Researcher: A tryptophan in a proline-rich loop marks this site on the Bet v I/Major latex protein domain-containing protein from Amborella trichopoda.

The target sequence is MEGLVWDELQVKISADALWDVYGTGKLGNLIPKLIPNIINAIHFLEGDGAEGTVIHICFAPGTPGPSSYKERFVKIDNEARVKEALAIEGLKEFGFKKYLVRLEIQEKPGGISVIKSSIQYEIDEEHAWTPPPITIMPFKLIAEKVANYLSESH

The starting 69-residue minibinder is MSATEELYFKQQELHRRFLKAKSLKEKEAILDQMEDVAEEFGANGGSLFNFRVEGYKDRLRAYFKVKKR

Backbone model:
């Protein structure tokens, strides 16, 4: 079972300010502070946020599905403002054959940007009827919180 | 708690109930509620899910038929 979930959020924050967070290790450091009741911790196992970085994402206690998993940053394109993170460990046990996060910052006229988030996934047939939670909502919440954080910081 | 945060936790609870439900009828009713949450989320700023509930219901019905239950 294959699919794509996505969201777009328009914000009055510059693309450069957003990309300074999304395109670096700053995002991983902020997320547990911004949404601790969803993501309890993020640990940098390899690298510091550049392409090739591995992070370990730990969900808040009592969260259904996986308690944690690992991602590798397989693409960071600073010109396009695109980041892709591929799940490499922890999701196979829940039936994921593929779990690819894509984040993009798109510049718009008037000091406006669009934060684009997507999850491209594949679930094996054995888990098609007991699927793990798949939702883009945490990414929209992160985008809302990051935008608010940046607007208050300056 | 924000509107997005409230919808997230509501969807997580519905998912937990979906996994626990034993009957096809109960699972389908929960999928309808999950679709309502997804629709409310999408009305706040965009399409949230490409998950087509009716197509999934058809697969779920076929699955239960193969299980002979």
């Amino acid at each position: 079972m294959e699919g794509l979930v996505w969201d777009e959020l328009q914000v009055k924050i510059s693309a450069d300010a957003l990309w300074d967070v999304y395109g670096t290790g700053k995002l991983g450091n902020l997320i547990p502070k911004l949404i601790p009741n969803i993501i309890n911790a993020i640990h940098f196992l390899e690298g510091d946020g550049a392409e090739g970085t591995v992070i370990h994402i730990c969900f808040a206690p009592g969260t259904p599905g996986p308690s944690s998993y690992k991602e590798r940053f397989v693409k960071i394109d600073n010109e396009a403002r695109v980041k892709e993170a591929l799940a490499i460990e922890g999701l196979k046990e829940f039936g994921f054959k593929k779990y690819l996060v894509r984040l993009e910052i798109q510049e718009k006229p008037g000091g406006i940007s669009v934060i684009k988030s997507s999850i491209q996934y594949e679930i094996d047939e054995e888990h098609a009827w007991t699927p793990p939670p798949i939702t883009i909502m945490p990414f929209k919440l992160i985008a809302e919180k990051v935008a608010n954080y940046l607007s208050e910081s300056h | 708690m924000s509107a997005t945060e409230e919808l997230y936790f509501k969807q997580q609870e519905l998912h937990r109930r979906f996994l626990k439900a034993k009957s096809l009828k109960e699972k389908e009713a929960i999928l309808d509620q999950m679709e309502d949450v997804a629709e409310e989320f999408g009305a706040n700023g965009g399409s949230l899910f490409n998950f087509r509930v009716e197509g999934y219901k058809d697969r779920l019905r076929a699955y239960f038929k193969v299980k002979k239950r």

How do they meet?

Modeller: All structures and outcomes here are computed, not measured. The binder's third helix rests on that tryptophan, target Trp129. Its first helix follows the loop to a hydrophobic patch of target Ile38, Met137, Pro138 and Leu141.

Researcher: With the start as the current lead, does the binder attach better after the swaps Glu5Leu, Leu19Asn and Phe41Tyr?

Modeller: No, it is predicted to attach about as before. In the first helix, Leu5 adds target Ile38, while Asn19 lets go of target Thr130. In the second, Tyr41 hydrogen-bonds to target Asp7 but loses Ile136. Gains and losses may cancel.

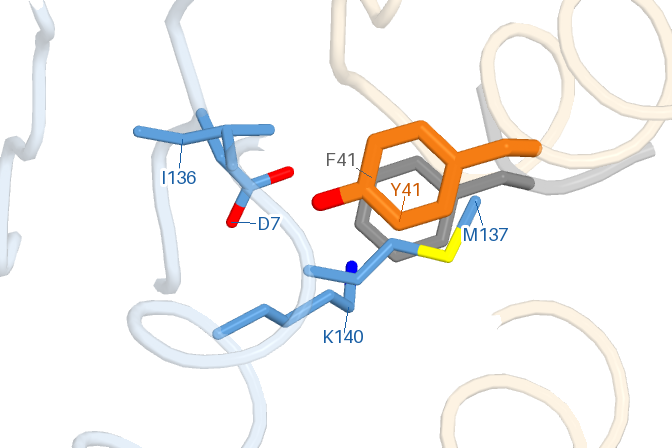
Phe41Tyr, old side chain gray and new orange, with target Asp7, Ile136, Met137 and Lys140 in blue. The close-ups each come from a single predicted structure, whose polar contacts are dashed; the text goes by what most predictions agree on, which may be fewer bonds.

Researcher: What is the expected outcome of Leu7Lys, Gln12Tyr and Arg59Met?

Modeller: Likely greatly impaired binding. Binder Tyr12 spreads from target Pro64 to Thr63 and Pro133, and binder Met59 settles against target Met1. However, binder Lys7 puts a charge beside hydrophobic target Met137, which may outweigh the added contact.

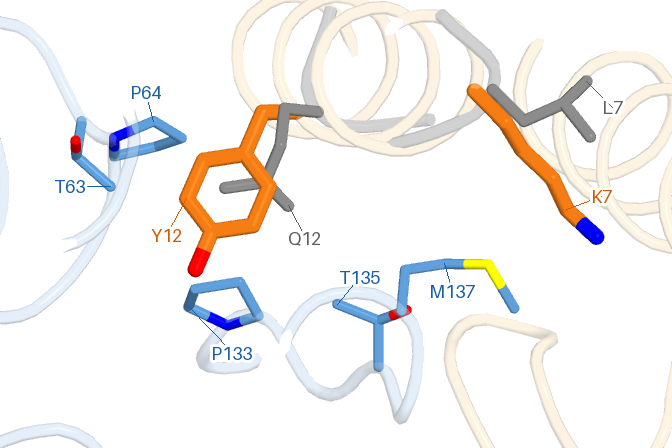
Gln12Tyr and Leu7Lys with target Thr63, Pro64, Pro133 and Met137.

Researcher: Would skipping Leu7Ile, Phe9Trp and Leu19Trp mean missing a better binder?

Modeller: No, predicted binding is about the same. These first-helix swaps all stay hydrophobic. Ile7 keeps target Met137, Trp19 keeps target Thr130, and Trp9 holds target Ile38 while losing Asn37.

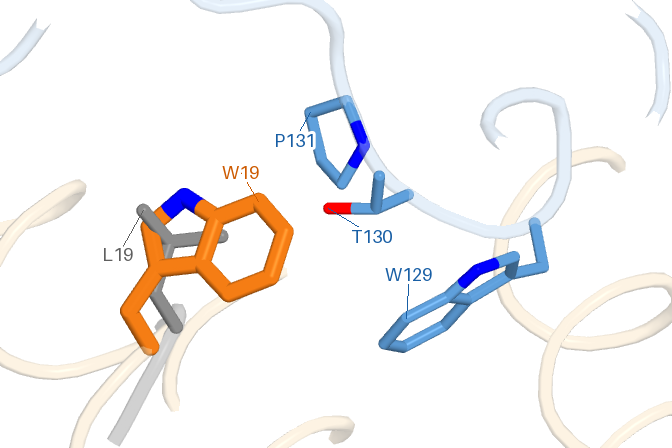
Leu19Trp with target Trp129, Thr130 and Pro131.

Researcher: Do Leu19Tyr, Leu48Tyr and Tyr63Met make the binder less effective?

Modeller: No, it is modelled as about equally effective. In the binder's loop, Tyr48 keeps target Met137 and adds Thr135. Binder Met63 still meets target Trp129, while binder Tyr19 gives up target Thr130 and only grazes nearby prolines.

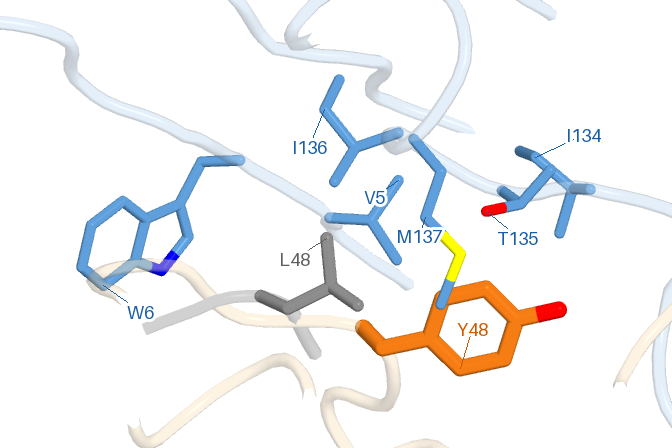
Leu48Tyr with target Trp6, Thr135 and Met137.

Researcher: Up, down or flat after Tyr8Phe, Phe9Leu and Tyr56Lys?

Modeller: Predicted binding is flat. Binder Phe8 keeps target Ile38, Met137 and Pro138, suggesting the hydroxyl is dispensable. Binder Leu9 loses most contact. Binder Lys56 gives up the ring's packing but hydrogen-bonds to the target backbone at Ala128 and Thr130.

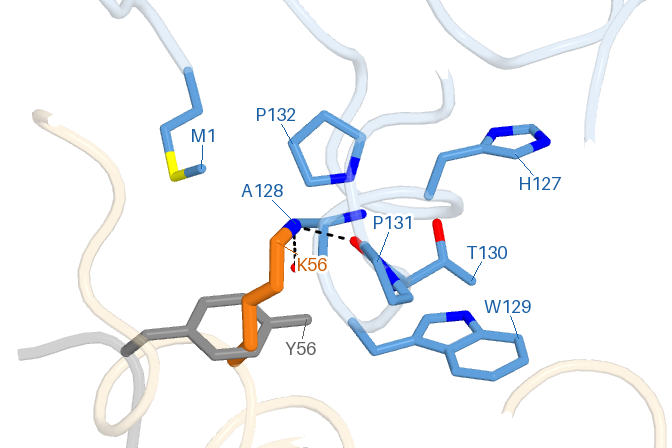
Tyr56Lys with target Ala128, Trp129, Thr130 and Pro131.

Researcher: Are Glu5Met, Tyr8Leu and Arg59His enhancing, neutral or detrimental?

Modeller: Strongly detrimental to predicted affinity. This design cannot be placed reliably, so its contacts are unknown. Binder Tyr8 lies against the target's hydrophobic patch in the current lead, and leucine may fill that space poorly, though the other swaps could contribute.

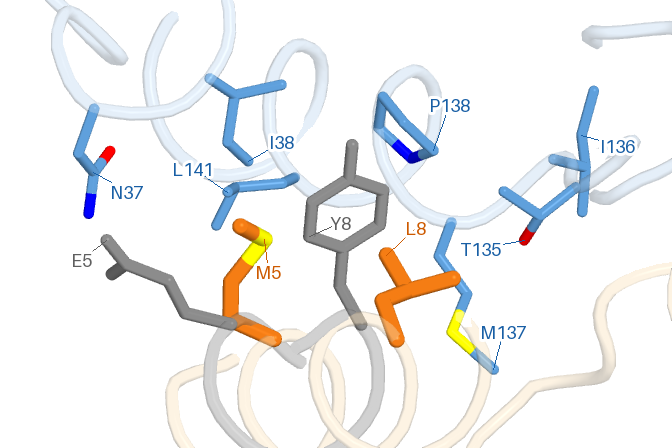
Tyr8Leu and Glu5Met, overlaid on the earlier pose, with target Ile38, Met137, Pro138 and Leu141.

Researcher: Does the binder attach better with Ser2Tyr and Leu60Phe?

Modeller: No, it is predicted to attach less well. Near the binder's start, Tyr2 finds no stable partner. Binder Phe60 meets target Trp129 as leucine does, but binder Tyr56 loses its hydrogen bond to target Ala128. Designs with comparable outcomes also lose that bond, so the cause is unclear.

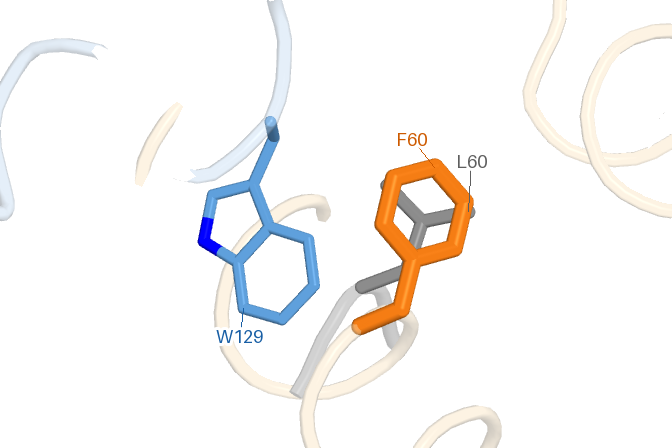
Leu60Phe with target Trp129.

Researcher: How should Leu19Ser and Asn50Val compare with the current lead?

Modeller: Likely comparable. Binder Ser19 loses target Thr130, again suggesting that contact matters little. Position 50, in the binder's loop, has no lasting contact with either side chain.

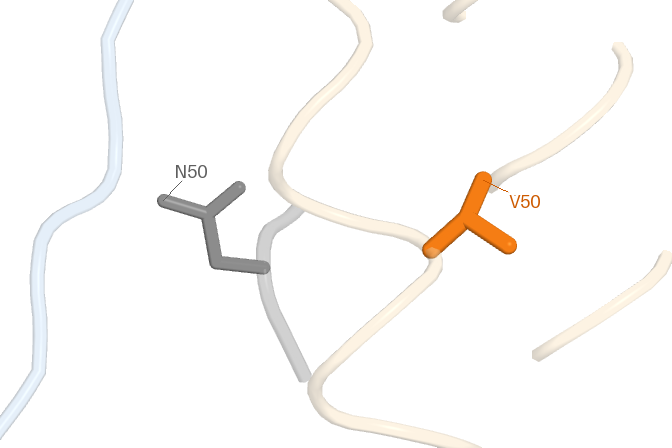
Asn50Val, with the old binder overlaid on the new pose and no target residue close enough to draw.

Researcher: Would omitting Glu5Pro, Phe9Asn and Phe41Tyr cost me a better binder?

Modeller: No, predicted binding declines. Binder Asn9 loses target Asn37 and Ile38. Binder Pro5 still touches target Leu141, but proline may disturb the helix. Binder Tyr41 again bonds to target Asp7, apparently without compensating.

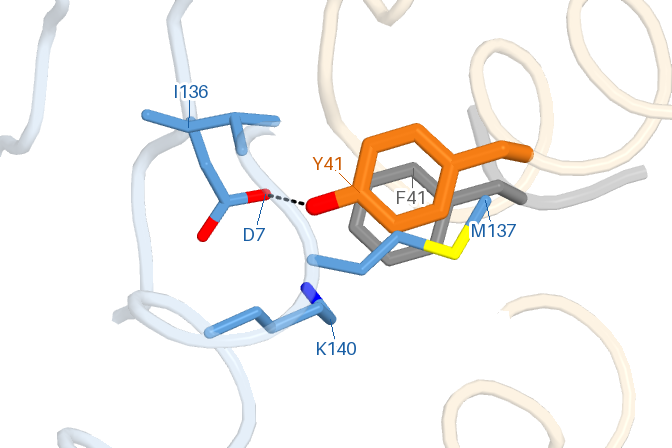
Phe41Tyr with target Asp7, Ile136, Met137 and Lys140.

Researcher: Do Gly45Ala and Phe49Asp render the binder less effective?

Modeller: No, it is expected to be similarly effective. In the binder's loop, Ala45 gains target Lys140, and Asp49 sacrifices only a glancing touch on target Ile134.

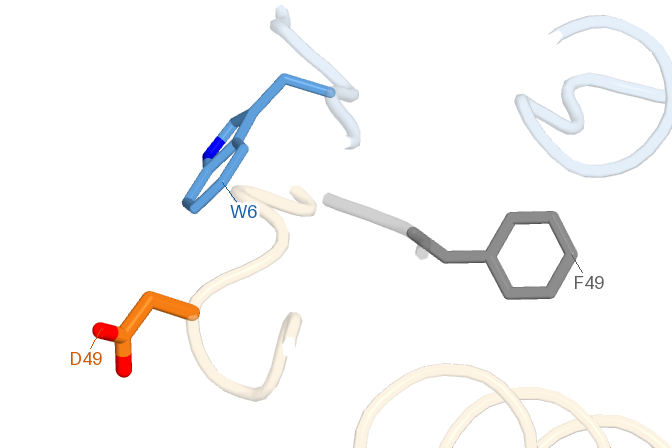
Phe49Asp with target Trp6, the old binder overlaid on the new pose.

Researcher: Up, down or flat with Glu5Asp and Phe49Trp?

Modeller: Down, in the prediction. Binder Asp5 keeps target Leu141, and binder Trp49 reaches target Pro131, so the contacts don't explain it. Aspartate's weaker tendency to form helices is one possibility.

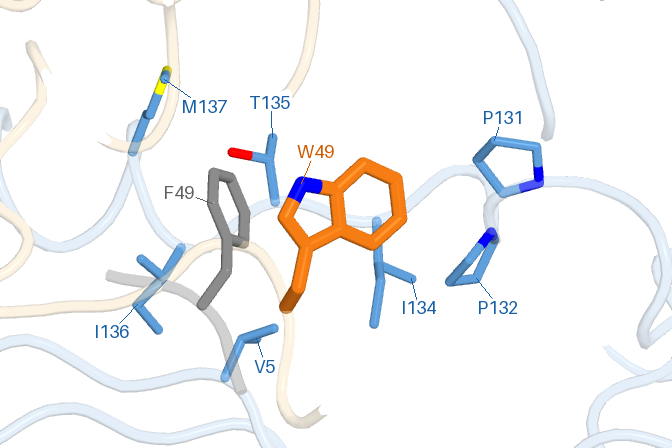
Phe49Trp with target Pro131, Pro132 and Ile134.

Researcher: How would you classify Gln11Arg and Ser47Lys?

Modeller: Enhancing for predicted affinity, and this design becomes the current lead. Neither original residue holds the target steadily. From the first helix, the longer Arg11 hydrogen-bonds to target Pro132's backbone and lies along Thr135 and Met137. In the binder's loop, Lys47 rests on target Trp6 and bonds with it backbone to backbone, as strands do when pairing. Either swap, or both, could be responsible.

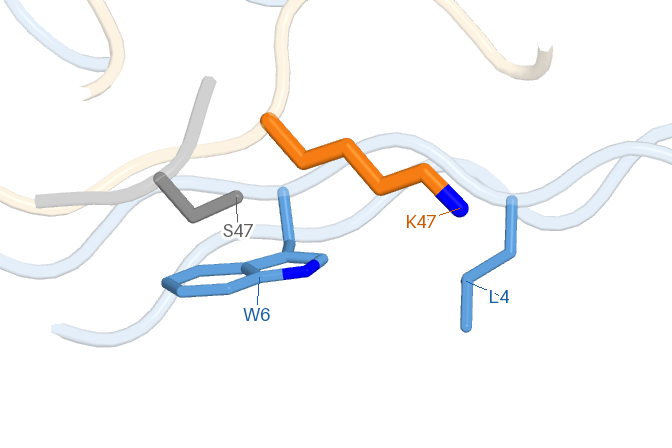
Ser47Lys with target Leu4 and Trp6.

Researcher: Does adding Leu31Phe and Tyr63Phe make it attach better?

Modeller: No, it is predicted to attach less well. In the second helix, Leu31 now sits against target Pro131, which the bulkier phenylalanine only brushes, perhaps fitting poorly. Binder Phe63 keeps target Trp129.

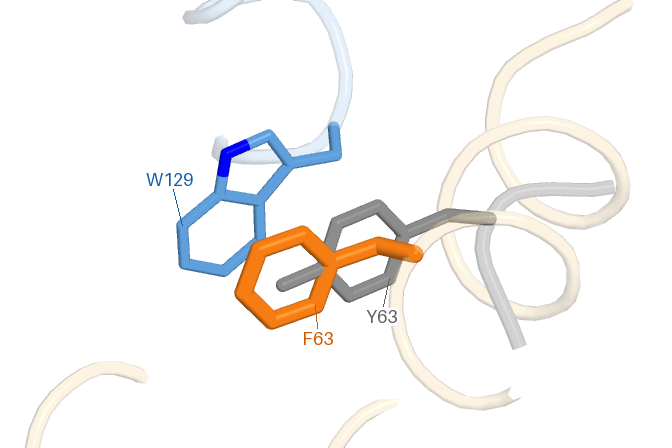
Tyr63Phe with target Trp129.

Researcher: What is expected from Asn50Asp, Tyr56Leu and Tyr63His?

Modeller: Likely improved binding, so all three join the current lead. Binder Asn50 by now bonds to the target backbone at Glu2 and Leu4; aspartate keeps the Leu4 bond and adds packing there. Binder Leu56 adds target Trp129 to Thr130 and Pro131, and binder His63 retains the tryptophan. Smaller side chains may seat the third helix better, but no swap is isolated.

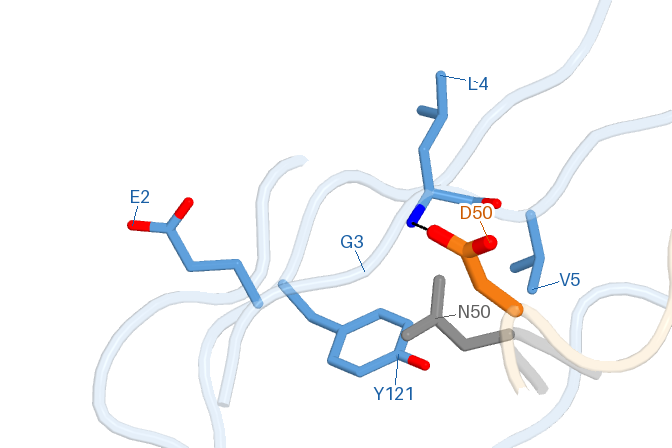
Asn50Asp with target Glu2, Gly3 and Leu4.

Researcher: Would passing over Leu48Ser, Phe51Ser and Arg52His mean missing a better binder?

Modeller: No, computed binding declines. In the binder's loop, Ser48 trades target Met137 for Asp7, and Ser51 loses target Pro132. Binder His52 gains target Val5, Pro132 and Ile134, perhaps too little to replace two hydrophobic side chains.

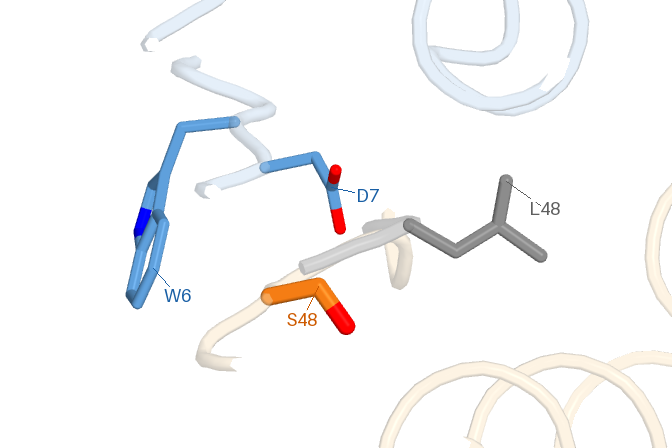
Leu48Ser with target Trp6 and Asp7, the old binder overlaid on the new pose.

Researcher: Do Leu56Ser and His63Tyr make it less effective?

Modeller: Yes, far less effective in the prediction. Binder Ser56 loses target Trp129, Thr130 and Pro131, merely skimming Ala128. Binder Tyr63 still meets the tryptophan, as in earlier leads, so losing leucine is the likelier cause.

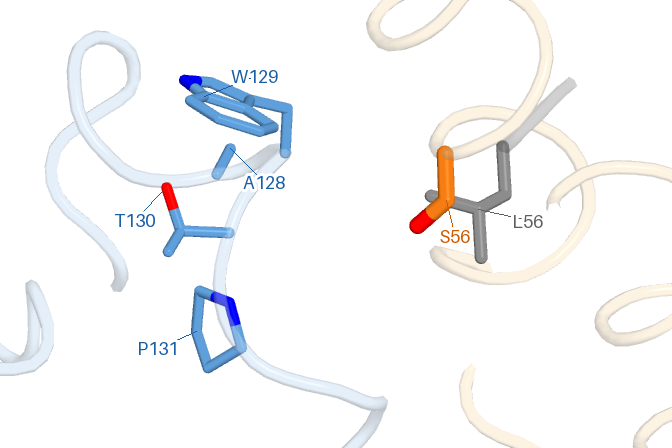
Leu56Ser with target Ala128, Trp129, Thr130 and Pro131.

Researcher: Up, down or flat after Glu39Asp, Leu48Ser and Glu54Val?

Modeller: Flat, as modelled. Binder positions 39 and 54 stay off the interface. Binder Ser48 again loses target Met137, suggesting that this loss alone doesn't explain the decline alongside Phe51Ser and Arg52His.

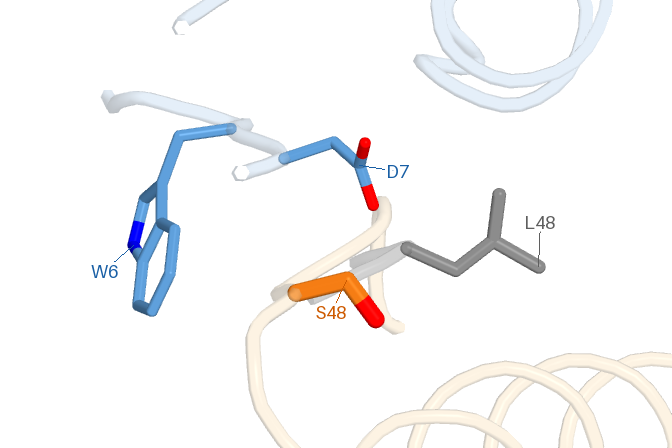
Leu48Ser beside target Trp6 and Asp7, with the old binder placed on the new pose.

Researcher: Which design is best overall?

Modeller: The one carrying Gln11Arg, Ser47Lys, Asn50Asp, Tyr56Leu and Tyr63His. It is predicted to bind far better than the start, with a confidently modelled interface.

Its sequence is MSATEELYFKRQELHRRFLKAKSLKEKEAILDQMEDVAEEFGANGGKLFDFRVEGLKDRLRAHFKVKKR

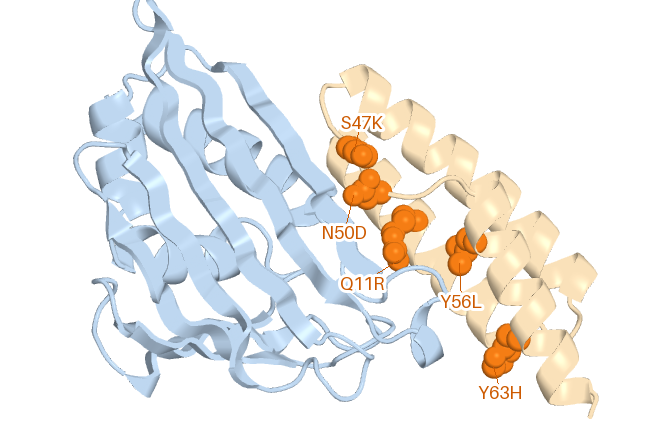
The final complex, target pale blue and binder pale orange, with side chains that differ from the start as orange spheres.

Researcher: What does this target want from a binder?

Modeller: The predictions favor covering three areas. Around target Met137, they favor aromatic rings at binder positions 8 and 41, an aliphatic residue at 7, and binder Arg11 reaching the target backbone. Along the target's first strand, they favor hydrogen bonds from a binder loop carrying Lys47 and Asp50, with binder Phe51 nearby on target Pro132. Around target Trp129 and Pro131, they favor binder leucines at 31, 56 and 60, with histidine at 63. Binder position 19 tolerates variety.

The cautions come from combined swaps, so each is an inference. The predictions disfavor binders with a charge at 7, no ring at 8, proline or aspartate at 5, phenylalanine at 31 or 60, or serine at 51 or 56.